Biochemist: A phenylalanine on one strand stands out in this patch of our target, a DUF3850 domain-containing protein from Fusobacterium. The binder is a nanobody, and both chains are numbered sequentially, without an antibody numbering scheme.

Target: MKQVITFKSNPDYYEKEKLGLKCNTVRVFELCDDREYILRDIMSEEIKKEDVVLKIENNETGETFERMISDLTFFATNGVEIYVISWIHKDEVV

Starting binder: QVQLVESGGGLVQAGGSLRLSCAASGSNLKFYAMGWYRQAPGKQRELVAAIRFLLPPIYADSVKGRFTLSRDNAKNTVYLQMNSLKPEDTAVYYCNVEKRPDYWGQGTQVTVSS

Computed backbone of the complex, before any changes:
Amino acid sequence: MKQVITFKSNPDYYEKEKLGLKCNTVRVFELCDDREYILRDIMSEEIKKEDVVLKIENNETGETFERMISDLTFFATNGVEIYVISWIHKDEVV
Amino acid sequence: QVQLVESGGGLVQAGGSLRLSCAASGSNLKFYAMGWYRQAPGKQRELVAAIRFLLPPIYADSVKGRFTLSRDNAKNTVYLQMNSLKPEDTAVYYCNVEKRPDYWGQGTQVTVSS
């Protein structure tokens, strides 16, 4: 059974993300965020990225789409850990 | 499962030094926070020091400048160098890995005599 991680986007970013003009999201997590634990499990090879569903949600309409994670980058600057989560675009009927 | 093995505790006079070690086995832990907590008799467990993968260690105010936390990712081990020890540092020290669920060591006793 696949685990689901959901990220909310404002409507302008959501539209670009859905259409494939933007195929990543950049996040900083508060402490004890379950999504961060799942991402760390992927980086540690405790789980496979193929077993995680990435769900993007329009924060105004509640509309969603799902993608497969293609890449996960993690770095730090100025005391903040930053995740770049990238996905494979999936063509959709417009 | 992750297993944590603590070592390095013992009895030391005030002003002395100890080095605690926590070796982890069972999985690659470099992307998880690891650290040390302590619990003195009759008190709640408190954070001593923690280190995340890409950030400098954080320390409780009571140990800042005296204790140094370091990580050896090749050995999957964290170290707590405790200098200028005080009787107030007497406690059972527990290693922690912040994973879901959290993993804890069995504890190692540190006793600082005057």
């Amino acid at each position: 059974m696949k685990q689901v991680i959901t990220f909310k986007s404002n409507p302008d970013y959501y539209e670009k993300e859905k259409l494939g003009l933007k195929c990543n999201t950049v996040r900083v997590f508060e402490l004890c965020d379950d999504r961060e634990y799942i991402l760390r499990d992927i980086m540690s090879e405790e789980i496979k990225k193929e077993d995680v569903v990435l769900k993007i949600e329009n924060n105004e309409t509640g509309e969603t789409f799902e993608r497969m994670i293609s890449d996960l980058t993690f770095f730090a600057t100025n005391g903040v850990e930053i995740y770049v989560i990238s996905w494979i675009h999936k063509d959709e009927v417009v | 499962q992750v297993q944590l093995v603590e070592s390095g505790g013992g009895l030391v006079q005030a002003g002395g030094s100890l080095r605690l070690s926590c070796a982890a086995s069972g999985s690659n832990l470099k992307f998880y926070a690891m650290g040390w907590y302590r619990q003195a008799p009759g008190k709640q467990r408190e954070l001593v020091a923690a280190i995340r993968f890409l950030l400098p260690p954080i320390y409780a105010d009571s140990v800042k400048g005296r204790f140094t936390l370091s990580r050896d990712n090749a050995k999957n081990t964290v170290y707590l160098q405790m200098n200028s020890l005080k009787p107030e540092d007497t406690a059972v020290y527990y290693c922690n890995v912040e994973k879901r669920p959290d993993y804890w060591g069995q504890g190692t006793q540190v006793t600082v005599s005057s």

Structural biologist: Every structure and binding outcome here is a computed prediction, and none comes from an experiment. Each trial mutates the template, meaning the best design so far. Initially that is the starting binder, which has no reliable placement on the target.

Biochemist: Is Asn28Lys, in the binder's CDR1 loop, harmful or helpful?

Structural biologist: Neither, according to the prediction. The binder's position is uncertain with either the amide or the longer, positive side chain, so there are no contacts to compare.

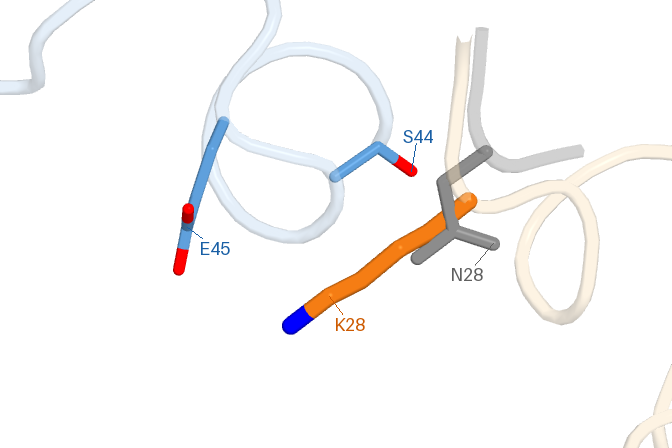
Asn28Lys, with the old side chain gray, the new one orange, and target Ser44 and Glu45 blue. Dashes in these pictures mark polar contacts in a single prediction; only those that persist from model to model count as bonds in the text.

Biochemist: Tell me whether Ser27Gly, next door, affects binding.

Structural biologist: It isn't predicted to. Glycine removes a hydroxyl and frees the backbone, but the binder remains unsettled.

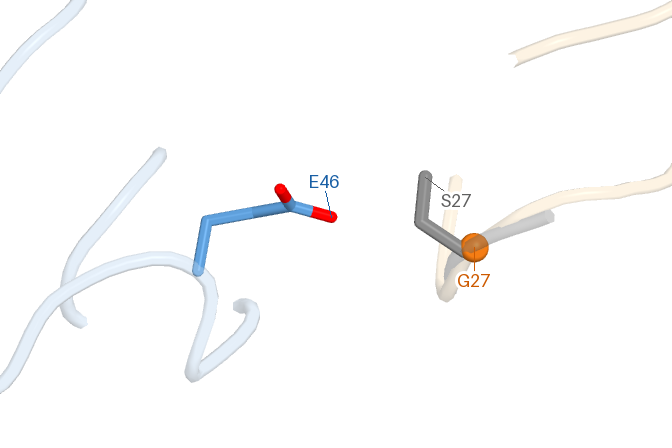
Ser27Gly, shown with target Glu46.

Biochemist: Evaluate Arg52Gln in CDR2: better binder, worse binder, or equivalent?

Structural biologist: Equivalent, as modelled. Trading the positive charge for a neutral amide produces no dependable interface, so Arg52 stays.

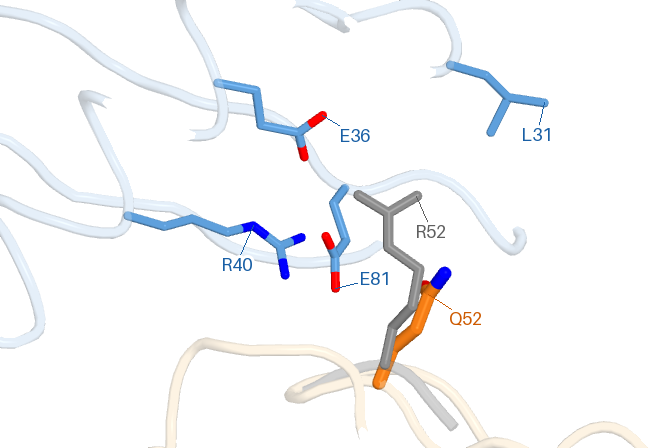
Arg52Gln, with target Leu31, Glu36, Arg40 and Glu81.

Biochemist: Does Ser27Asn harm or help?

Structural biologist: Apparently neither, in the prediction. Asparagine offers more ways to hydrogen-bond than serine, yet no definite arrangement emerges.

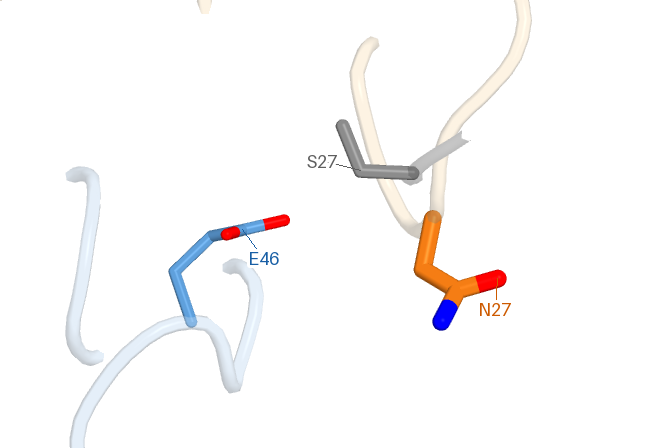
Ser27Asn, shown with target Glu46.

Biochemist: Tell me whether Ser27Tyr makes a difference.

Structural biologist: Computed binding is about the same. A large aromatic ring anchors the binder no better than the small residues here, and the starting sequence remains the template.

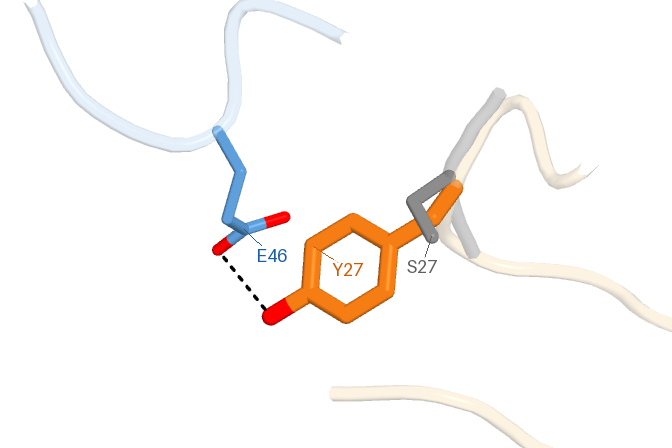
Ser27Tyr, shown with target Glu46.

Biochemist: Evaluate Phe53Pro in CDR2: better, worse, or equivalent?

Structural biologist: A far better binder by prediction, and the new template. The complex now takes a definite shape, with Pro53 resting against Phe74 on a target strand. Proline's ring suits an aromatic face and also restricts the backbone, so it may both supply a contact and hold CDR2 in a fitting shape.

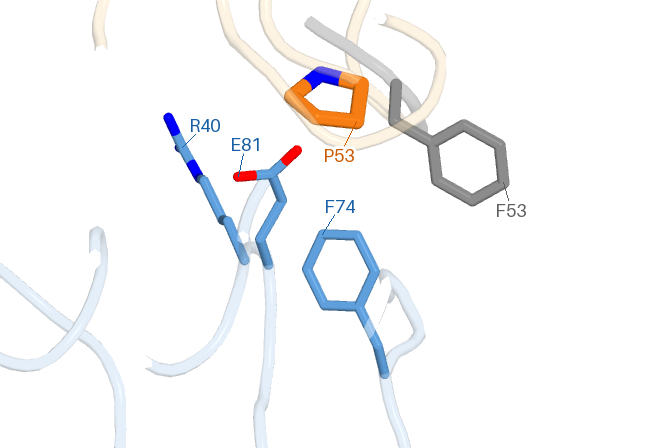
Phe53Pro, with target Arg40, Phe74 and Glu81.

Biochemist: Is Glu98Asp, in CDR3, harmful or helpful?

Structural biologist: Helpful, the prediction suggests, and it carries forward. Glu98 only grazes the target's helical Tyr37, whereas Asp98 lies against it and hydrogen-bonds to it. Binder Lys99 also gains contact with target Glu46. Since the charge is unchanged, the shorter side chain probably positions the carboxylate better.

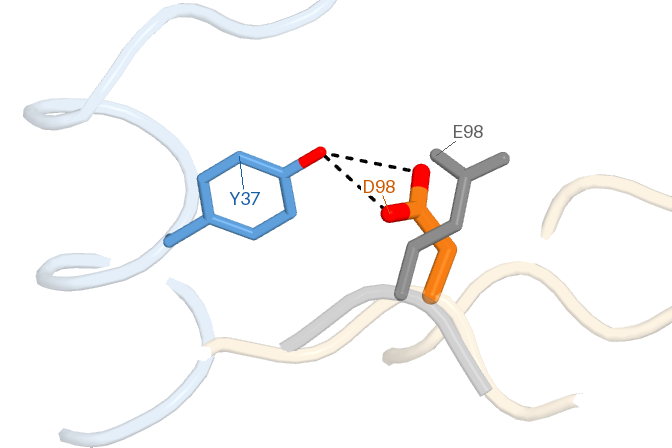
Glu98Asp, shown with target Tyr37.

Biochemist: Tell me whether Phe31Tyr in CDR1 affects binding.

Structural biologist: It doesn't appear to in the model. Either ring sits against target Met43 and Phe74, and the backbone hydrogen bond to target Arg40 persists. The added hydroxyl finds no partner, and the template keeps phenylalanine.

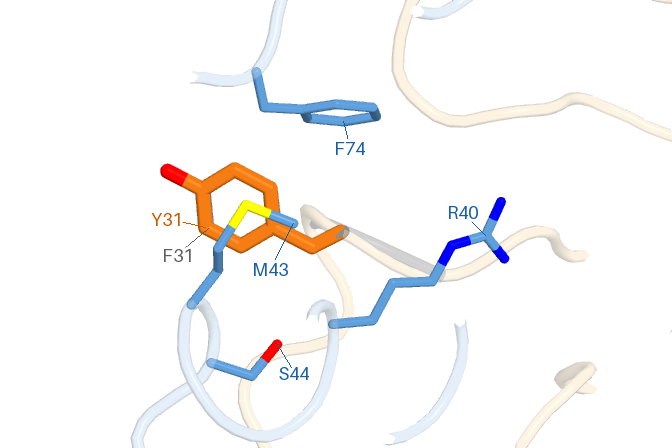
Phe31Tyr, with target Arg40, Met43, Ser44 and Phe74.

Biochemist: Does Asn28Thr make a better, worse, or equivalent binder?

Structural biologist: Equivalent, as computed. Threonine fits against target Ser44, which asparagine only brushes, but that small contact seems to add little. The mutation is not kept.

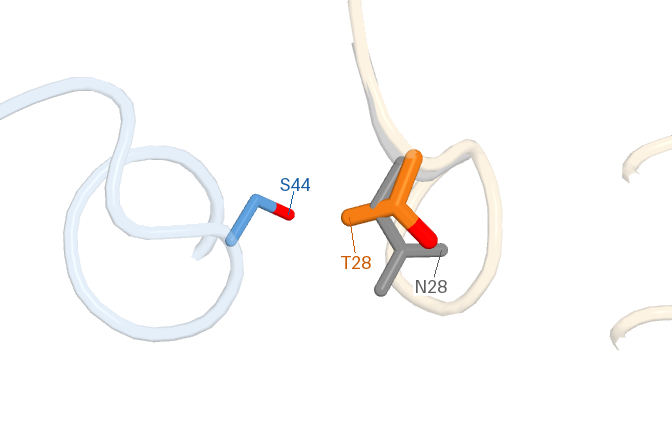
Asn28Thr, shown with target Ser44.

Biochemist: Is Pro53Glu harmful or helpful?

Structural biologist: Very harmful to predicted binding. In this template, proline nestles against target Arg40 and Phe74, while glutamate hardly reaches Phe74 and forms no salt bridge with Arg40. A flexible, charged chain is presumably a poor substitute for a compact ring beside an aromatic surface.

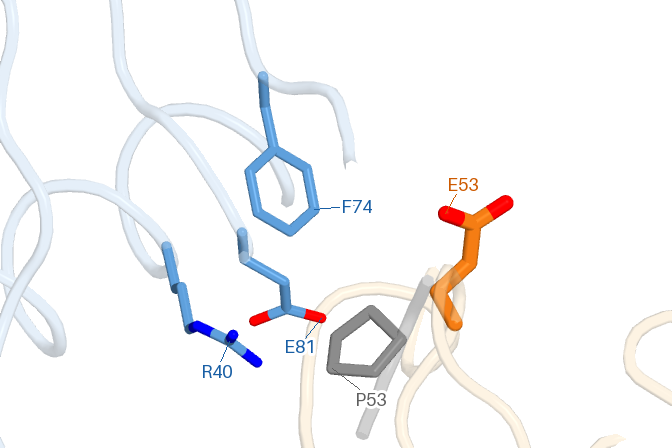
Pro53Glu, with target Arg40, Phe74 and Glu81.

Biochemist: Tell me whether Leu29Ile, Phe31Tyr and Ala33Ile, together in CDR1, affect binding.

Structural biologist: They seem to: predicted binding improves, and all three enter the template. Position 29 has no lasting contact before or after. Tyr31 keeps target Met43 and adds Ser44, but gives up Phe74 and the backbone hydrogen bond to Arg40. Ile33 leans on that arginine, which alanine scarcely reaches.

Elsewhere, binder Tyr32 gains hydrogen bonds to target Ser44 and Glu46, while binder Lys99 loses its packing against Glu46. The loop may be settling differently along the helix, but no single mutation can take the credit.

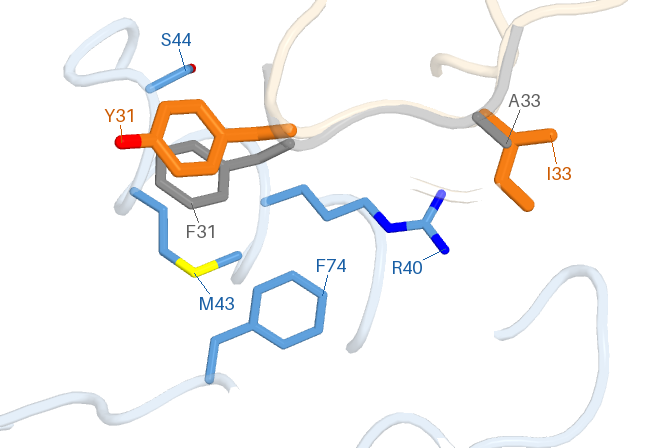
Phe31Tyr and Ala33Ile, with target Arg40, Met43, Ser44 and Phe74.

Biochemist: Evaluate Tyr31Arg: better, worse, or equivalent?

Structural biologist: Worse, by prediction. Arginine retains target Met43 and exchanges Ser44 for Phe74, so the contacts alone don't explain the decline. Given that phenylalanine and tyrosine perform alike, I infer that an aromatic ring suits the surface around methionine better than a charged chain does.

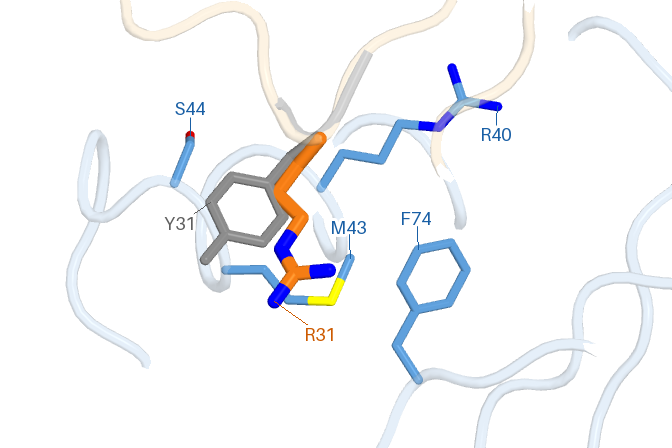
Tyr31Arg, with target Arg40, Met43, Ser44 and Phe74.

Biochemist: Does Leu55Arg, in CDR2, harm or help?

Structural biologist: It harms modelled binding. Both residues lie against target Gly79 and Glu81, and arginine adds a hydrogen bond to the Gly79 backbone. It makes no salt bridge with Glu81, however, so the cost of confining and partly desolvating it may go unpaid. Leucine stays.

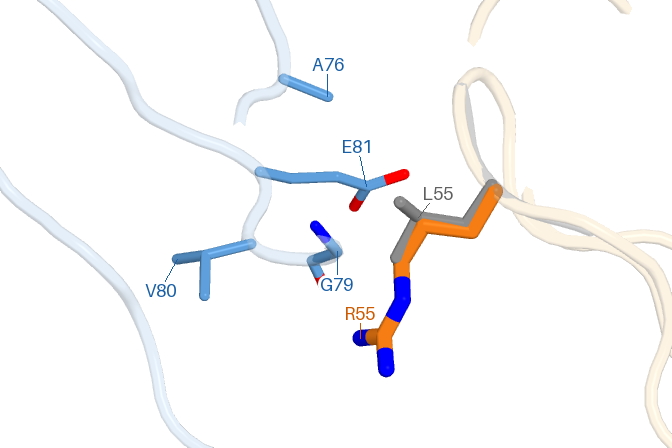
Leu55Arg, with target Ala76, Gly79, Val80 and Glu81.

Biochemist: Tell me whether Lys99Asn in CDR3 changes binding.

Structural biologist: It seems to: predicted binding weakens greatly. Lysine forms salt bridges with target Asp41 and Glu46, whereas the shorter, neutral asparagine only hydrogen-bonds to Asp41. Binder Tyr32 also loses its hydrogen bonds to target Ser44 and Glu46, and Tyr31 shifts from target Ser44 to Phe74. A new backbone hydrogen bond from binder Gln1 to Glu46 doesn't compensate. Lysine's reach and charge probably secure the acidic patch and help keep CDR1 aligned.

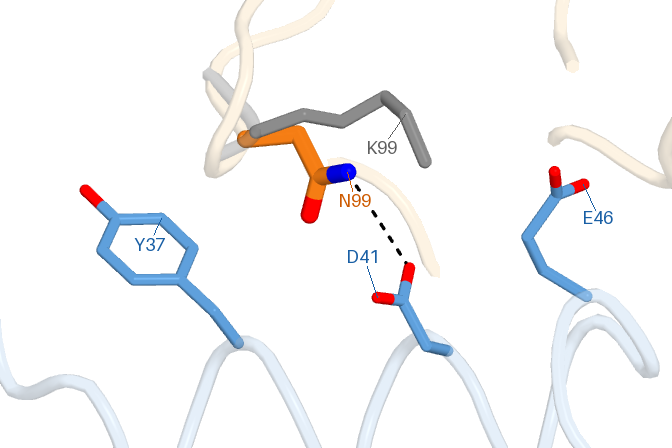
Lys99Asn, with target Tyr37, Asp41 and Glu46.

Biochemist: Evaluate Asn28Thr again, now with the altered CDR1.

Structural biologist: Still equivalent in the prediction, so the template stands. Asparagine skims target Glu46, while threonine settles against target Ser44. Binder Tyr31 gains contact with target Phe74, but Tyr32 loses its hydrogen bond to Glu46, and these changes may roughly cancel.

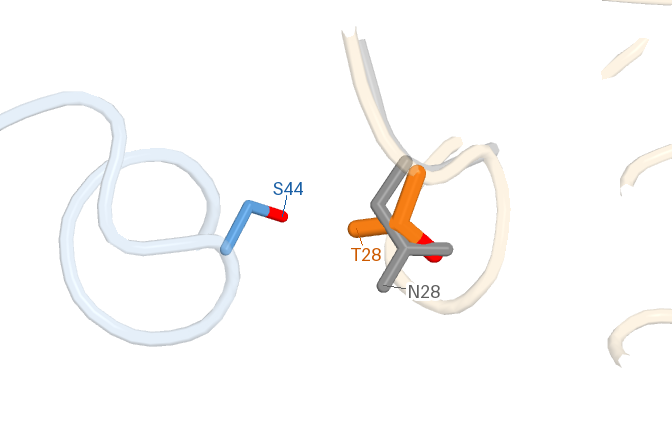
Asn28Thr, shown with target Ser44.

Biochemist: Are Tyr32Phe, Leu55Phe and Arg100Ser, one in each CDR, harmful or helpful together?

Structural biologist: Severely harmful, as modelled. Phe32 still rests on target Arg40 and Ser44, but without the hydroxyl, the hydrogen bonds to Asp41, Ser44 and Glu46 disappear. Ser100 touches target Tyr37 but lacks arginine's hydrogen bond to it. Phe55 spreads further than leucine, adding target Ala76 and Val80 to Gly79 and Glu81.

Binder Asn28 and Tyr31 pick up contacts with target Ser44 and Phe74, respectively, while binder Ile33 comes away from target Arg40 and Arg52 stops packing against Glu81. The lost hydrogen bonds are a plausible cause, though this trial cannot separate the mutations.

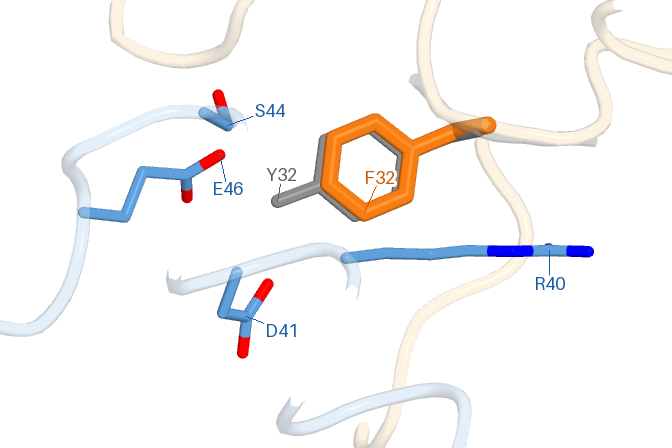
Tyr32Phe, with target Arg40, Asp41, Ser44 and Glu46.

Biochemist: Tell me whether Pro53Gly affects binding.

Structural biologist: Binding is expected to weaken sharply. Proline's snug contact with target Phe74 gives way to glancing ones with Phe74 and Glu81, and binder Leu54 loses its packing against Glu81. With phenylalanine, glutamate and glycine all faring much worse, this position seems to need proline's combination of rigidity and compact nonpolar surface.

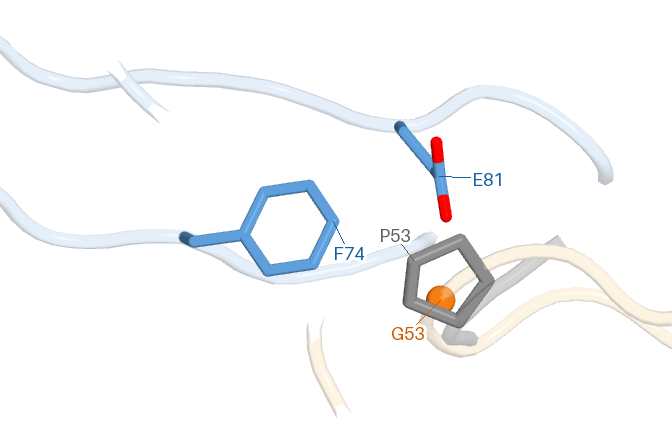
Pro53Gly, with target Phe74 and Glu81.

Biochemist: Evaluate Leu54Ala in CDR2 with Asp98Ser and Arg100Lys in CDR3: better, worse, or equivalent?

Structural biologist: Far worse, by prediction. Ala54 keeps target Phe74, Ala76 and Glu81, including the backbone hydrogen bond to Glu81, but loses leucine's contact with Phe75. Ser98 and Lys100 both forfeit hydrogen bonds to target Tyr37, and serine hardly meets the ring at all. Lys100 stays against it and gains a salt bridge with target Asp34, which is not enough. The damage could arise at the strand, the helix or both.

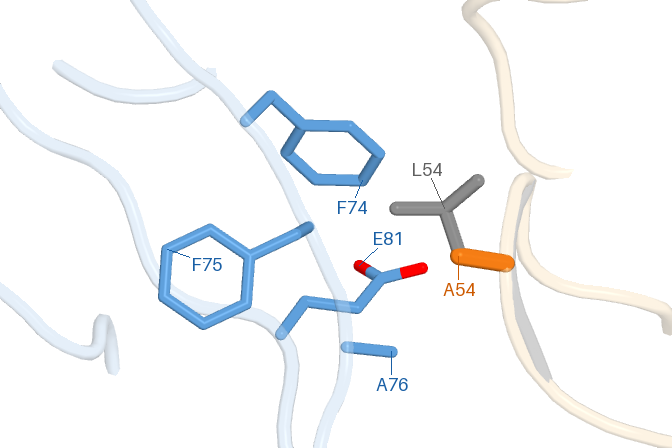
Leu54Ala, with target Phe74, Phe75, Ala76 and Glu81.

Biochemist: Is Ile33Val, in CDR1, harmful or helpful?

Structural biologist: Apparently neither, as computed, and isoleucine stays. Valine is a carbon shorter and only brushes target Arg40, which suggests that isoleucine's closer fit there is dispensable.

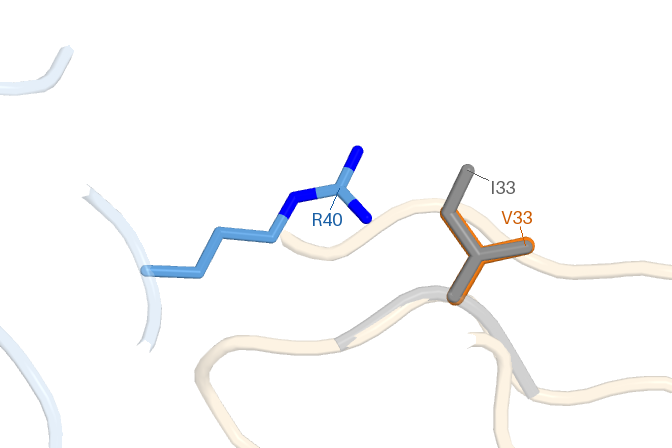
Ile33Val, shown with target Arg40.

Biochemist: Which design comes out best overall?

Structural biologist: The template carrying Leu29Ile, Phe31Tyr, Ala33Ile, Phe53Pro and Glu98Asp. It is predicted to bind far better than the starting nanobody, with a confidently modelled interface.

Final binder: QVQLVESGGGLVQAGGSLRLSCAASGSNIKYYIMGWYRQAPGKQRELVAAIRPLLPPIYADSVKGRFTLSRDNAKNTVYLQMNSLKPEDTAVYYCNVDKRPDYWGQGTQVTVSS

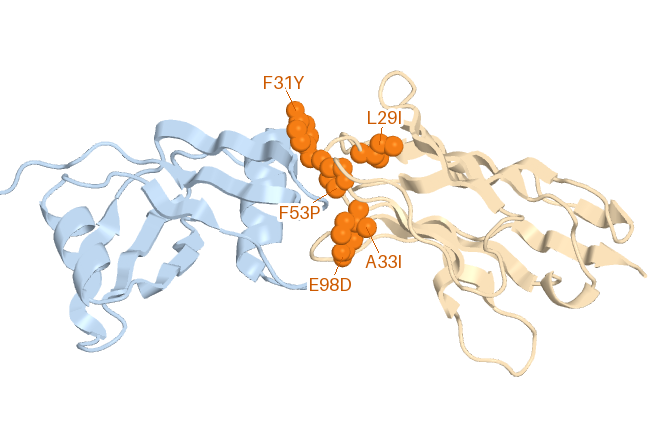
The whole final complex, with the target pale blue, the binder pale orange, and side chains that differ from the start as orange spheres.

Biochemist: So what does this target want from a binder?

Structural biologist: Against the strands, the predictions favor a firm, nonpolar CDR2: Pro53 on target Phe74, Leu54 across Phe74, Phe75 and Ala76, and Leu55 beside Gly79 and Glu81. Binder Arg52 forms a salt bridge with Glu81, though it also sits near the target's positive Arg40, leaving its net value uncertain.

Along the helix and adjoining loop, they favor well-placed polar groups. A short acid at binder position 98 hydrogen-bonds to target Tyr37, as does binder Arg100, and Lys99 bridges target Asp41 and Glu46. Binder Tyr32 hydrogen-bonds to those acids and to Ser44, while an aromatic ring at position 31 covers target Met43. The case for Tyr32, Leu54 and Arg100 is less direct, because each is mutated only in combination.

The predictions argue against replacing Pro53, swapping Lys99 for a short neutral residue, or putting arginine at position 31 or 55. They tolerate threonine at 28 and valine at 33. Overall, they favor preserving the fit around target Phe74, Tyr37 and the acidic patch over adding contacts at its expense.